The starting design was an 87-residue minibinder set against the PucR C-terminal helix-turn-helix domain-containing protein from Lactobacillaceae.

Target sequence: MVTNIVPGSFITNFNEFTNRLQFDPHQLKRPLSVLCIKAPTTNIQPLGTILTRFISFHYDDYNVYMVENSSPLIAKTIMQELAPYLIRNKTSAGLSNSFTHLHQFNQFYQQAVKAIRLGEVNKLNQYHDYIALDLLNHIRQDQSLNSYLSPQIQKLAKENSELFKTLKFFLLNHENKKQTALALQIHRSTLDYRLNKLEQEYEINYNTPKEYLYVFLACLLVG

Starting binder: MSEEELKGPFKDKKETFKIKSYKEFFEILEDIVNEAFKRAREESGSDDLDYSITIYPFKDEDGKVVEFLVEITVNGKEYVVKFEVES

Predicted starting complex, target first:
Amino acid sequence: MVTNIVPGSFITNFNEFTNRLQFDPHQLKRPLSVLCIKAPTTNIQPLGTILTRFISFHYDDYNVYMVENSSPLIAKTIMQELAPYLIRNKTSAGLSNSFTHLHQFNQFYQQAVKAIRLGEVNKLNQYHDYIALDLLNHIRQDQSLNSYLSPQIQKLAKENSELFKTLKFFLLNHENKKQTALALQIHRSTLDYRLNKLEQEYEINYNTPKEYLYVFLACLLVG
Amino acid sequence: MSEEELKGPFKDKKETFKIKSYKEFFEILEDIVNEAFKRAREESGSDDLDYSITIYPFKDEDGKVVEFLVEITVNGKEYVVKFEVES
Repeated sequence: MVTNIVPGSFITNFNEFTNRLQFDPHQLKRPLSVLCIKAPTTNIQPLGTILTRFISFHYDDYNVYMVENSSPLIAKTIMQELAPYLIRNKTSAGLSNSFTHLHQFNQFYQQAVKAIRLGEVNKLNQYHDYIALDLLNHIRQDQSLNSYLSPQIQKLAKENSELFKTLKFFLLNHENKKQTALALQIHRSTLDYRLNKLEQEYEINYNTPKEYLYVFLACLLVG
Repeated sequence: MSEEELKGPFKDKKETFKIKSYKEFFEILEDIVNEAFKRAREESGSDDLDYSITIYPFKDEDGKVVEFLVEITVNGKEYVVKFEVES
């Protein structure tokens, strides 16, 4: 009883409230998403004219909206309608993946918050675009991380940062030599020399899908 | 603004509800919202409602929530309800 009016318990009770409302299946149409707008103040009034169906509240540093989101076109519409507001108020928003079971609200609330933290300022950030980064950040916190990483990639990153960067960008650009050379601001012949050096001196192999995935993940986690 | 609109969804003419917990807050809010939805369905003849529910928490200097203001809009009809947290 003593702690029922603290911010931490609000989300749990909101989750139960929305679940009870959904005994009438016509009131919030699935699938749903959570939209968060970073707002340290409690004044959230301006968005009622942009969003047509929602339940909203202010929690922590966020204006939180539970919205219907049945298609990718709805996410694009929210982004287009919300962009002028975000720019004018110099703030950011996050949109969770879609979900259907209201007991998952807290999980998808966390996705929307993560999209703000990982994303760009002054825009709506969709969590879907940051799933890989979120997973990488979780893995980086693993105290045994070095035991999973390729010794060859760790050696490369320590000994030759420019060659490591070359490998990373080459894999990021889908092994496209032209795009890689442009991103690194080097000539194609310099890129060819570096790629041969990676193969001959570091024995780095990414010819199969499993090897490609492993080498690419190691590059992202080390650098 | 019509005071009759506030009388419709509520048995008495209270503008403010007193609550002791989030559970009690949401139980009362559920009743208010369901009544507003019921009336909107009866008036329109449709289960397809346009609506928003916005909950504004207000905190004291210690950061504890002491009040909620709730704005409910259903098919263009607006309801404003206030909740006070009992100490």

The binder's first helix laid Y22, F26, L29 and V33 along a hydrophobic surface that included target F10, F14, F17 and L21. Its second strand paired, backbone to backbone, with target F54 and S56, while binder D48 and D50 formed salt bridges with target R53. All structures and binding effects described here were predicted, not measured.

## Candidate 1

The swaps were S to V at position 21, Y to R at 22 and V to M at 65. Binder Y22 had nestled among target I5, V6, F10 and N13, while V65 touched target I5 and S21 grazed it. The prediction was that these swaps may render the binder far less potent. No reliable pose emerged, possibly because arginine suited the largely hydrophobic site poorly.

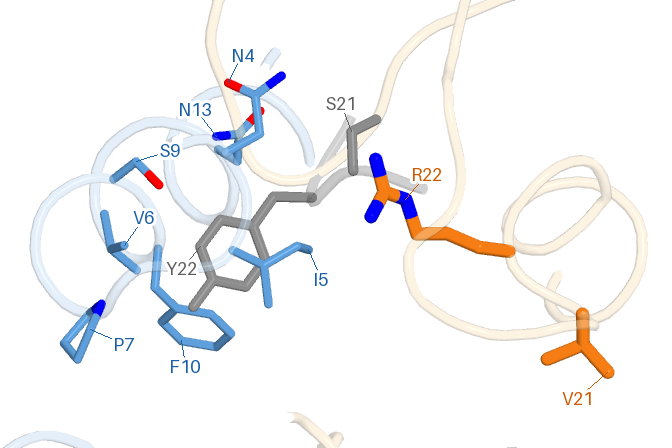
Swaps at 21 and 22, overlaid on the earlier pose near target I5 and F10, with old side chains gray, new ones orange and target residues blue. Each close-up shows one of several predicted models, with close polar atoms joined by dashes; some don't hold up in repeat predictions, and the text doesn't count them.

## Candidate 2

The first helix took L to W at position 29, N to L at 34 and F to Q at 37. Binder L29 had rested on target F17; the others skimmed target L21 and Q27. Predicted binding went down sharply. The binder could not be placed confidently, leaving the cause unclear.

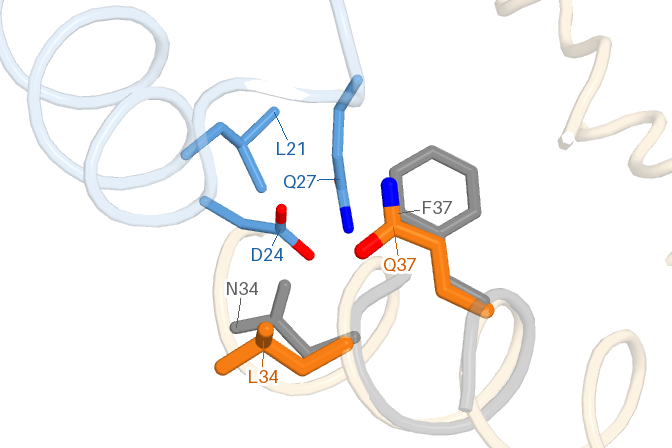
Swaps at 34 and 37, overlaid on the earlier pose near target L21 and Q27.

## Candidate 3

Three strands changed: E to G at position 15, T to N at 54 and E to P at 84. Only T54 had steady contacts, touching target I44 and hydrogen-bonding to target S56. Computed affinity rose, and this became the working design. Binder N54 kept the hydrogen bond, and Y51 gained contact with target F54, though these contacts hardly explained the improvement.

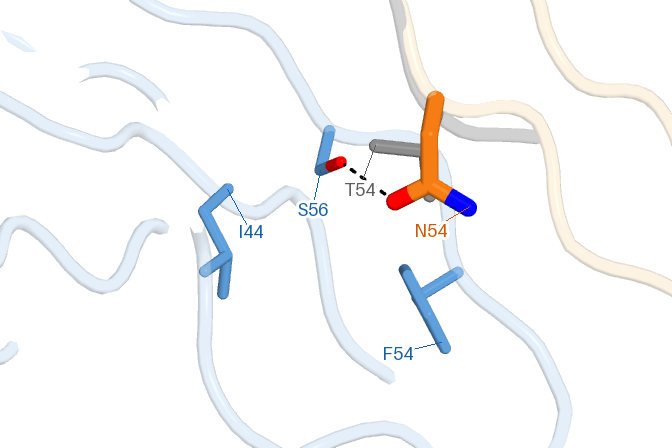
T to N at position 54, beside target I44, F54 and S56.

## Candidate 4

Next came L to F at position 29, which had touched target F17, and K to F at 64, a loop position without a steady partner. Binding was predicted to be enhanced, and both swaps were carried forward. Binder F29 met target F23, and F64 reached target V6. Added hydrophobic contact probably helped, although neither swap was tested alone.

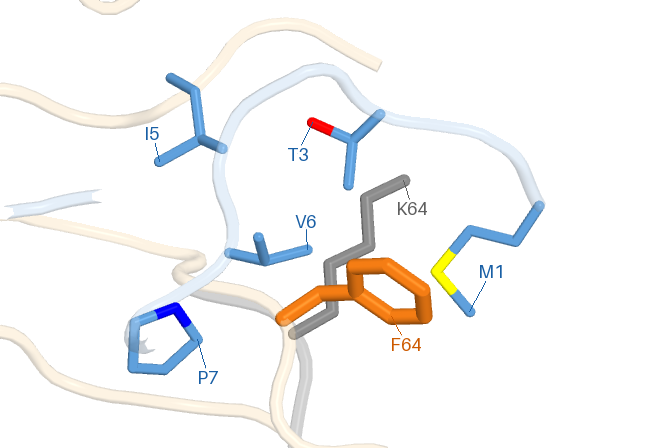
K to F at position 64 near target V6, with the old binder overlaid on the new pose.

## Candidate 5

This candidate combined F to Y at position 26 with G to F at 63. Binder F26 had sat among target F10, N13, F14 and F17; loop residue G63 brushed target V6 and P7. Modelling suggested a less potent binder than the working design. Binder Y26 hydrogen-bonded to the target F10 backbone, but contacts elsewhere disappeared. Accommodating the hydroxyl may have disturbed the fit.

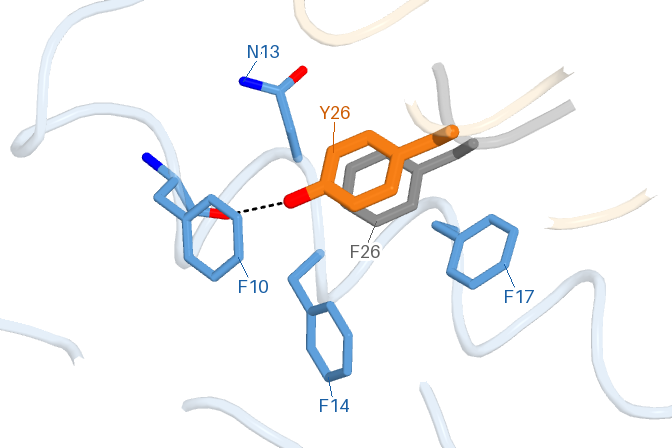
F to Y at position 26, among target F10, F14 and F17.

## Candidate 6

The swaps were E to A at position 30 and N to S at 54. Binder E30 had touched target F17, Q22 and F23, hydrogen-bonding to the last one's backbone, while N54 bonded to target S56. Computed binding went down. Serine kept its bond, but alanine only grazed the target and binder F29 lost target F23, suggesting a loosened helix contact.

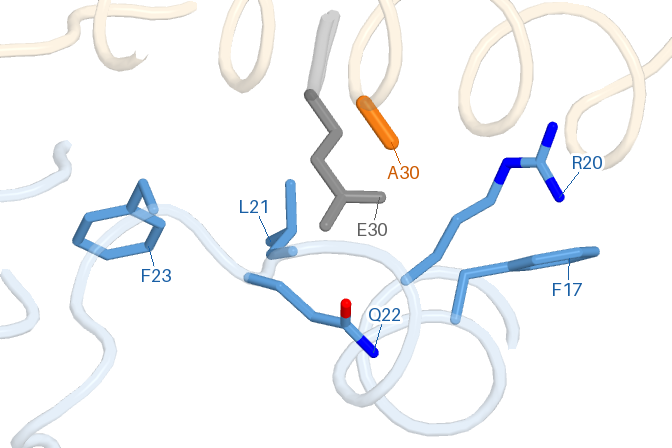
E to A at position 30, near target F17 and F23.

## Candidate 7

Here E to T at position 30 accompanied I to L at 53 and I to Y at 55. Binder E30 had bonded to target F23, and both isoleucines had paired with the target strand. Predicted affinity fell steeply, with no dependable pose. Reshaped side chains may have upset the pairing.

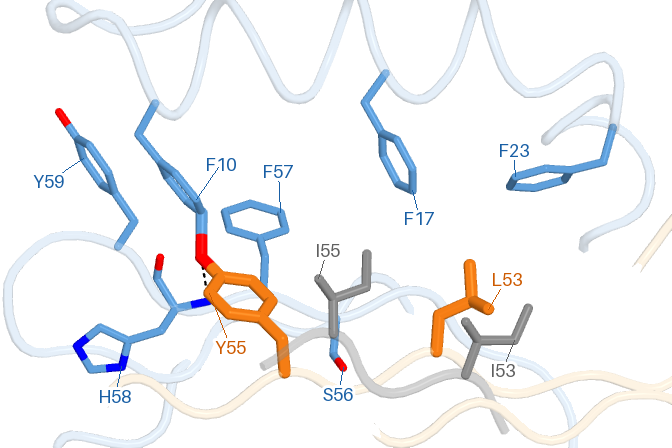
Swaps at 53 and 55, near target F10, S56 and F57.

## Candidate 8

I to L at position 53 returned, with N to T at 54. Binder I53 had leaned on target I55, and N54 had bonded to target S56. Binding was predicted to be greatly reduced, and placement was uncertain. Since threonine had allowed docking in the starting design, leucine was the likelier cause, perhaps because it lacks isoleucine's strand-favoring beta branch.

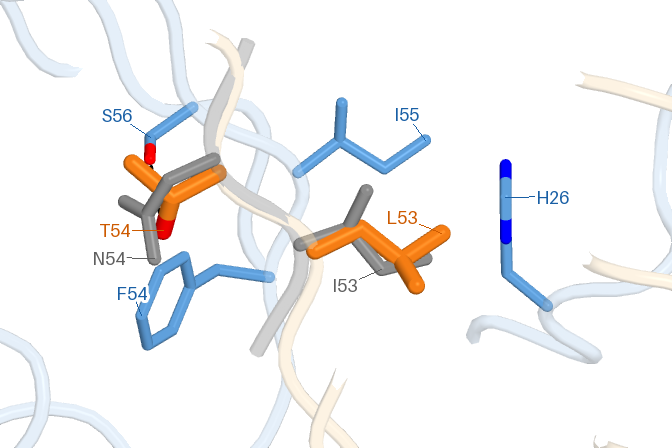
Swaps at 53 and 54, opposite target F54, I55 and S56.

## Candidate 9

The swaps were E to D at position 30, R to Y at 41 and F to M at 64. Binder E30 had engaged target F23, R41 skimmed target Q27, and F64 touched target V6. Together they rendered the modelled binder far less potent. Without a trustworthy pose, no swap could be singled out.

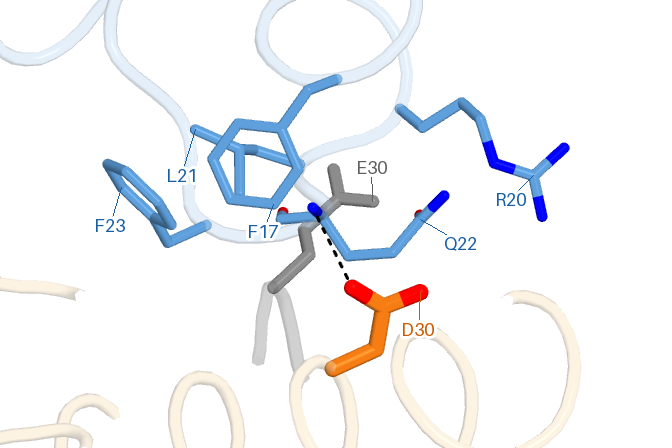
E to D at position 30, near target Q22 and F23.

## Candidate 10

F to Y at position 26 joined I to Y at 53 and V to M at 85. The old residues had touched the target's phenylalanine cluster, I55 and I5, respectively. Predicted binding went down sharply, and no convincing complex formed. Tyrosine may have been too bulky at the strand junction.

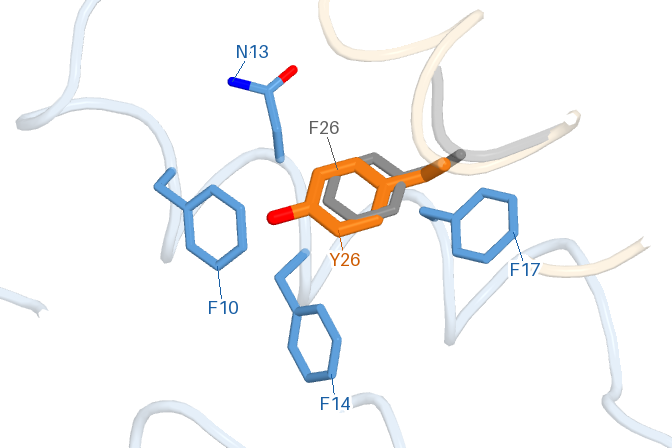
F to Y at position 26, overlaid on the earlier pose near target F10 and F14.

## Candidate 11

This candidate carried Y to D at position 22, R to K at 41 and F to W at 64. Binder Y22 had covered target I5 and F10, R41 brushed target Q27, and F64 met target V6. Computed affinity fell greatly. Aspartate hydrogen-bonded to target S9 and N13 but lost target F10. Tryptophan's wider contacts apparently could not offset the missing ring.

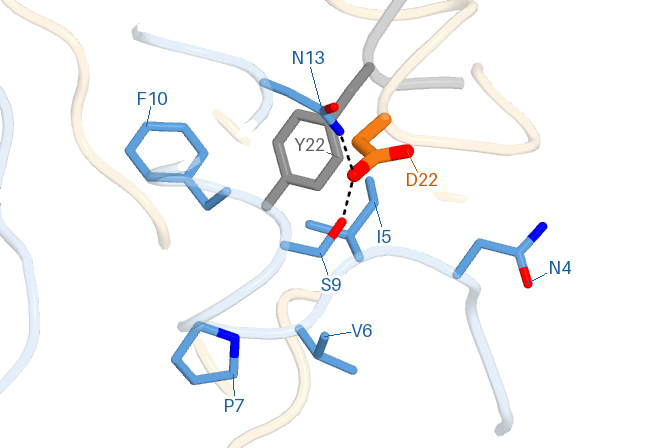
Y to D at position 22, beside target S9, F10 and N13.

## Candidate 12

The swaps were F to V at position 26, S to W at 52 and V to L at 85, replacing residues that had met the target's phenylalanine cluster, F54 and I5, respectively. Binding was expected to be much reduced. No pose was reliable; valine may have underfilled the cluster, or tryptophan crowded the strand.

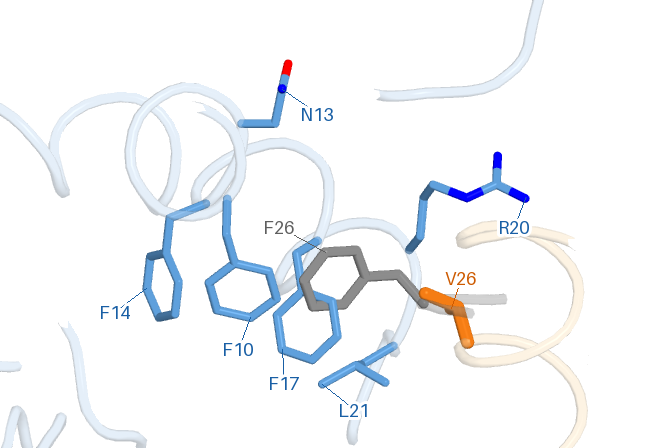
F to V at position 26, facing target F10, F14 and F17.

## Candidate 13

F to L at position 29 came with E to A at 30 and D to L at 50. Binder F29 and E30 had touched target F23, and D50 had formed a salt bridge with target R53. The predictions indicated a more potent binder, which became the working design.

The pose shifted. Binder L29 and A30 settled on target F17, L50 lay against target R53, and V33 and N34 gained target L21. Alanine had accompanied a loss in candidate 6, so its value probably depended on the surrounding swaps.

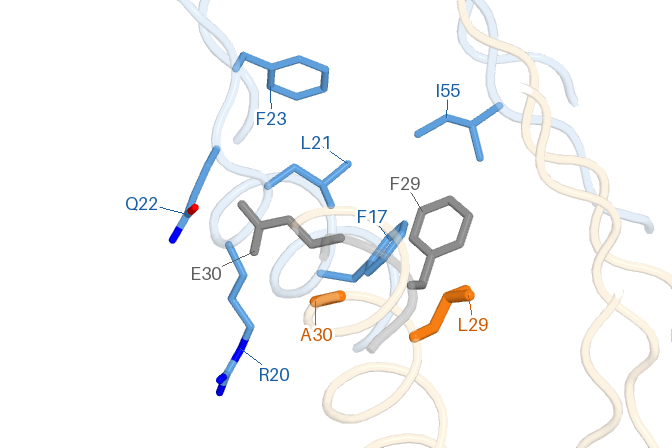
Swaps at 29 and 30, near target F17, R20 and F23.

## Candidate 14

The pairing strand took Y to M at position 51 and I to W at 53. Both old residues had made backbone bonds, with Y51 also covering target F23 and Q27. Modelled binding went down steeply, leaving no credible pose. Removing one ring and inserting a larger one nearby plausibly disrupted the junction.

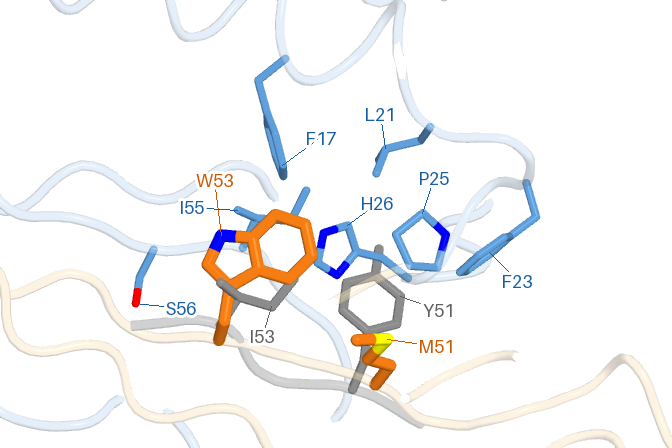
Swaps at 51 and 53, near target F23 and I55.

## Candidate 15

The swaps were K to E at position 18, F to Y at 37 and L to I at 49. Binder K18 had lacked steady contacts, F37 touched target F23, and the L49 backbone bonded to target R53. Predicted affinity fell markedly. Tyrosine kept its contact, but the backbone bond vanished, as did binder D48's salt bridge to target R30, suggesting a displaced loop.

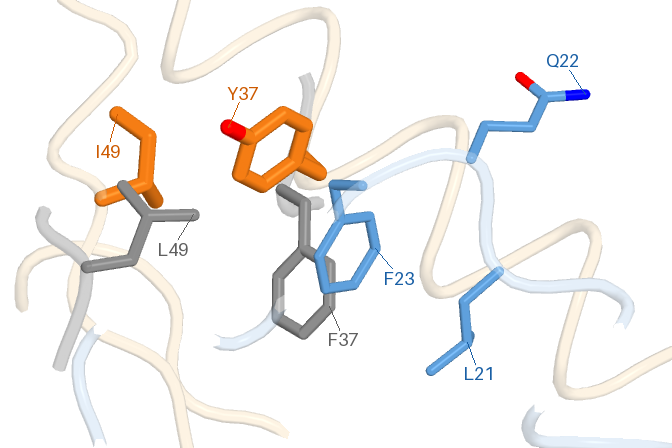
Swaps at 37 and 49, with target L21, Q22 and F23.

## Candidate 16

Here L to Q at position 50 joined Y to V at 51 and V to S at 85. Binder L50 had touched target R53, Y51 spanned target F23, Q27, R53 and F54, and V85 met target I5. Binding was predicted to be strongly reduced. Position 51 now paired with target F54 and S56 instead of T52 and F54, so the strand had apparently slipped, perhaps for want of its aromatic anchor.

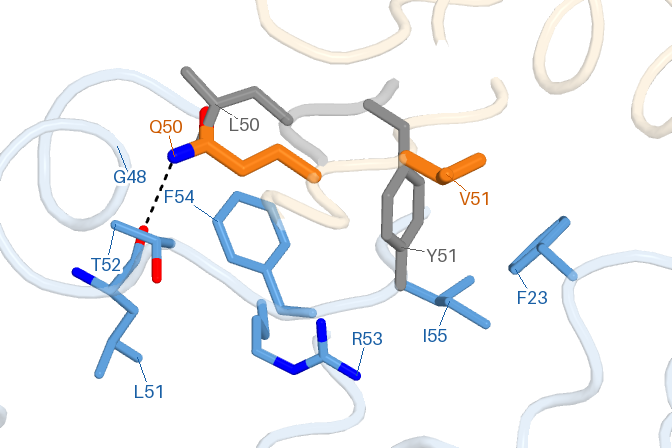
Swaps at 50 and 51 near target R53 and F54, with the old binder overlaid on the new pose.

## Candidate 17

The swaps were Y to N at position 22, D to N at 60 and F to P at 68. Both rings had touched target F10, while D60 had no steady partner. The binder was computed to be far less potent. Binder N22 made hydrogen bonds, but neither it nor P68 reached target F10, again suggesting that polar bonds could not replace aromatic packing.

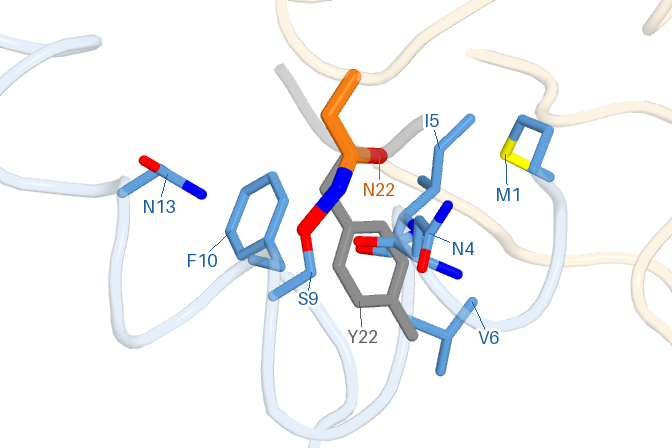
Y to N at position 22, near target I5, S9 and F10.

## Candidate 18

N to T at position 34 was paired with S to D at 52. Binder N34 had bonded to the backbone of target R20 and Q22, and S52 had rested on target F54. Predicted binding went down sharply, with no secure placement. Threonine may have lacked the reach for those bonds, or aspartate may have sat poorly against the ring.

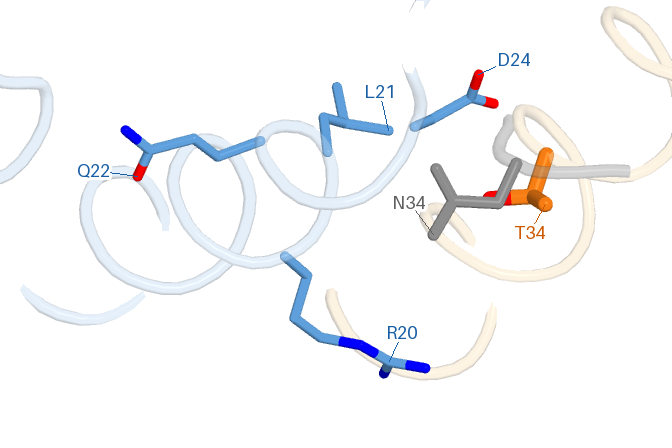
N to T at position 34, beside target R20, L21 and Q22.

## What the predictions favored

Candidate 13 was the best overall, with a confident interface and predicted binding far better than the start. It carried G15, A30, L50, N54, F64 and P84.

Final binder: MSEEELKGPFKDKKGTFKIKSYKEFFEILADIVNEAFKRAREESGSDDLLYSINIYPFKDEDGFVVEFLVEITVNGKEYVVKFPVES

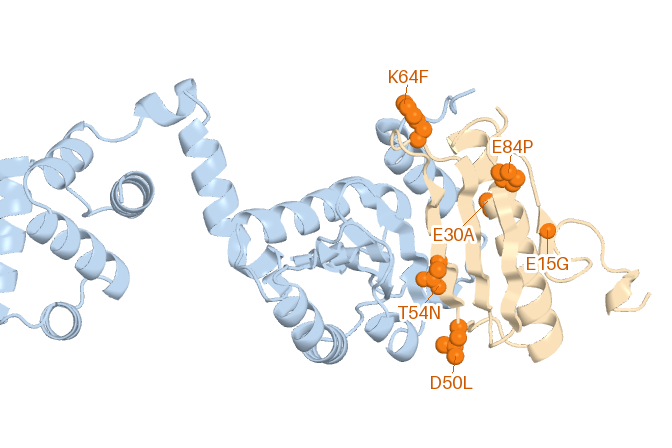
The final complex, with the target pale blue, the binder pale orange and side chains that differ from the start as orange spheres.

The predictions favored a hydrophobic helix face beside a paired strand. On the binder's helix, that meant aromatic Y22 and F26 around target F10, leucine and alanine together at 29 and 30 against target F17, and an amide at 34 to reach the target backbone. Along the binder's strand and its approach, it meant acidic D48, leucines at 49 and 50, aromatic Y51, small S52, beta-branched I53 and I55, and hydrogen-bonding N54. Binder F64, F68 and V85 added hydrophobic cover near the target's N terminus.

Because the swaps came in groups, these individual preferences remained inferences. The clearest things to avoid were trading the ring at 22 for a charged or small polar side chain, altering F26, and replacing I53, even with leucine.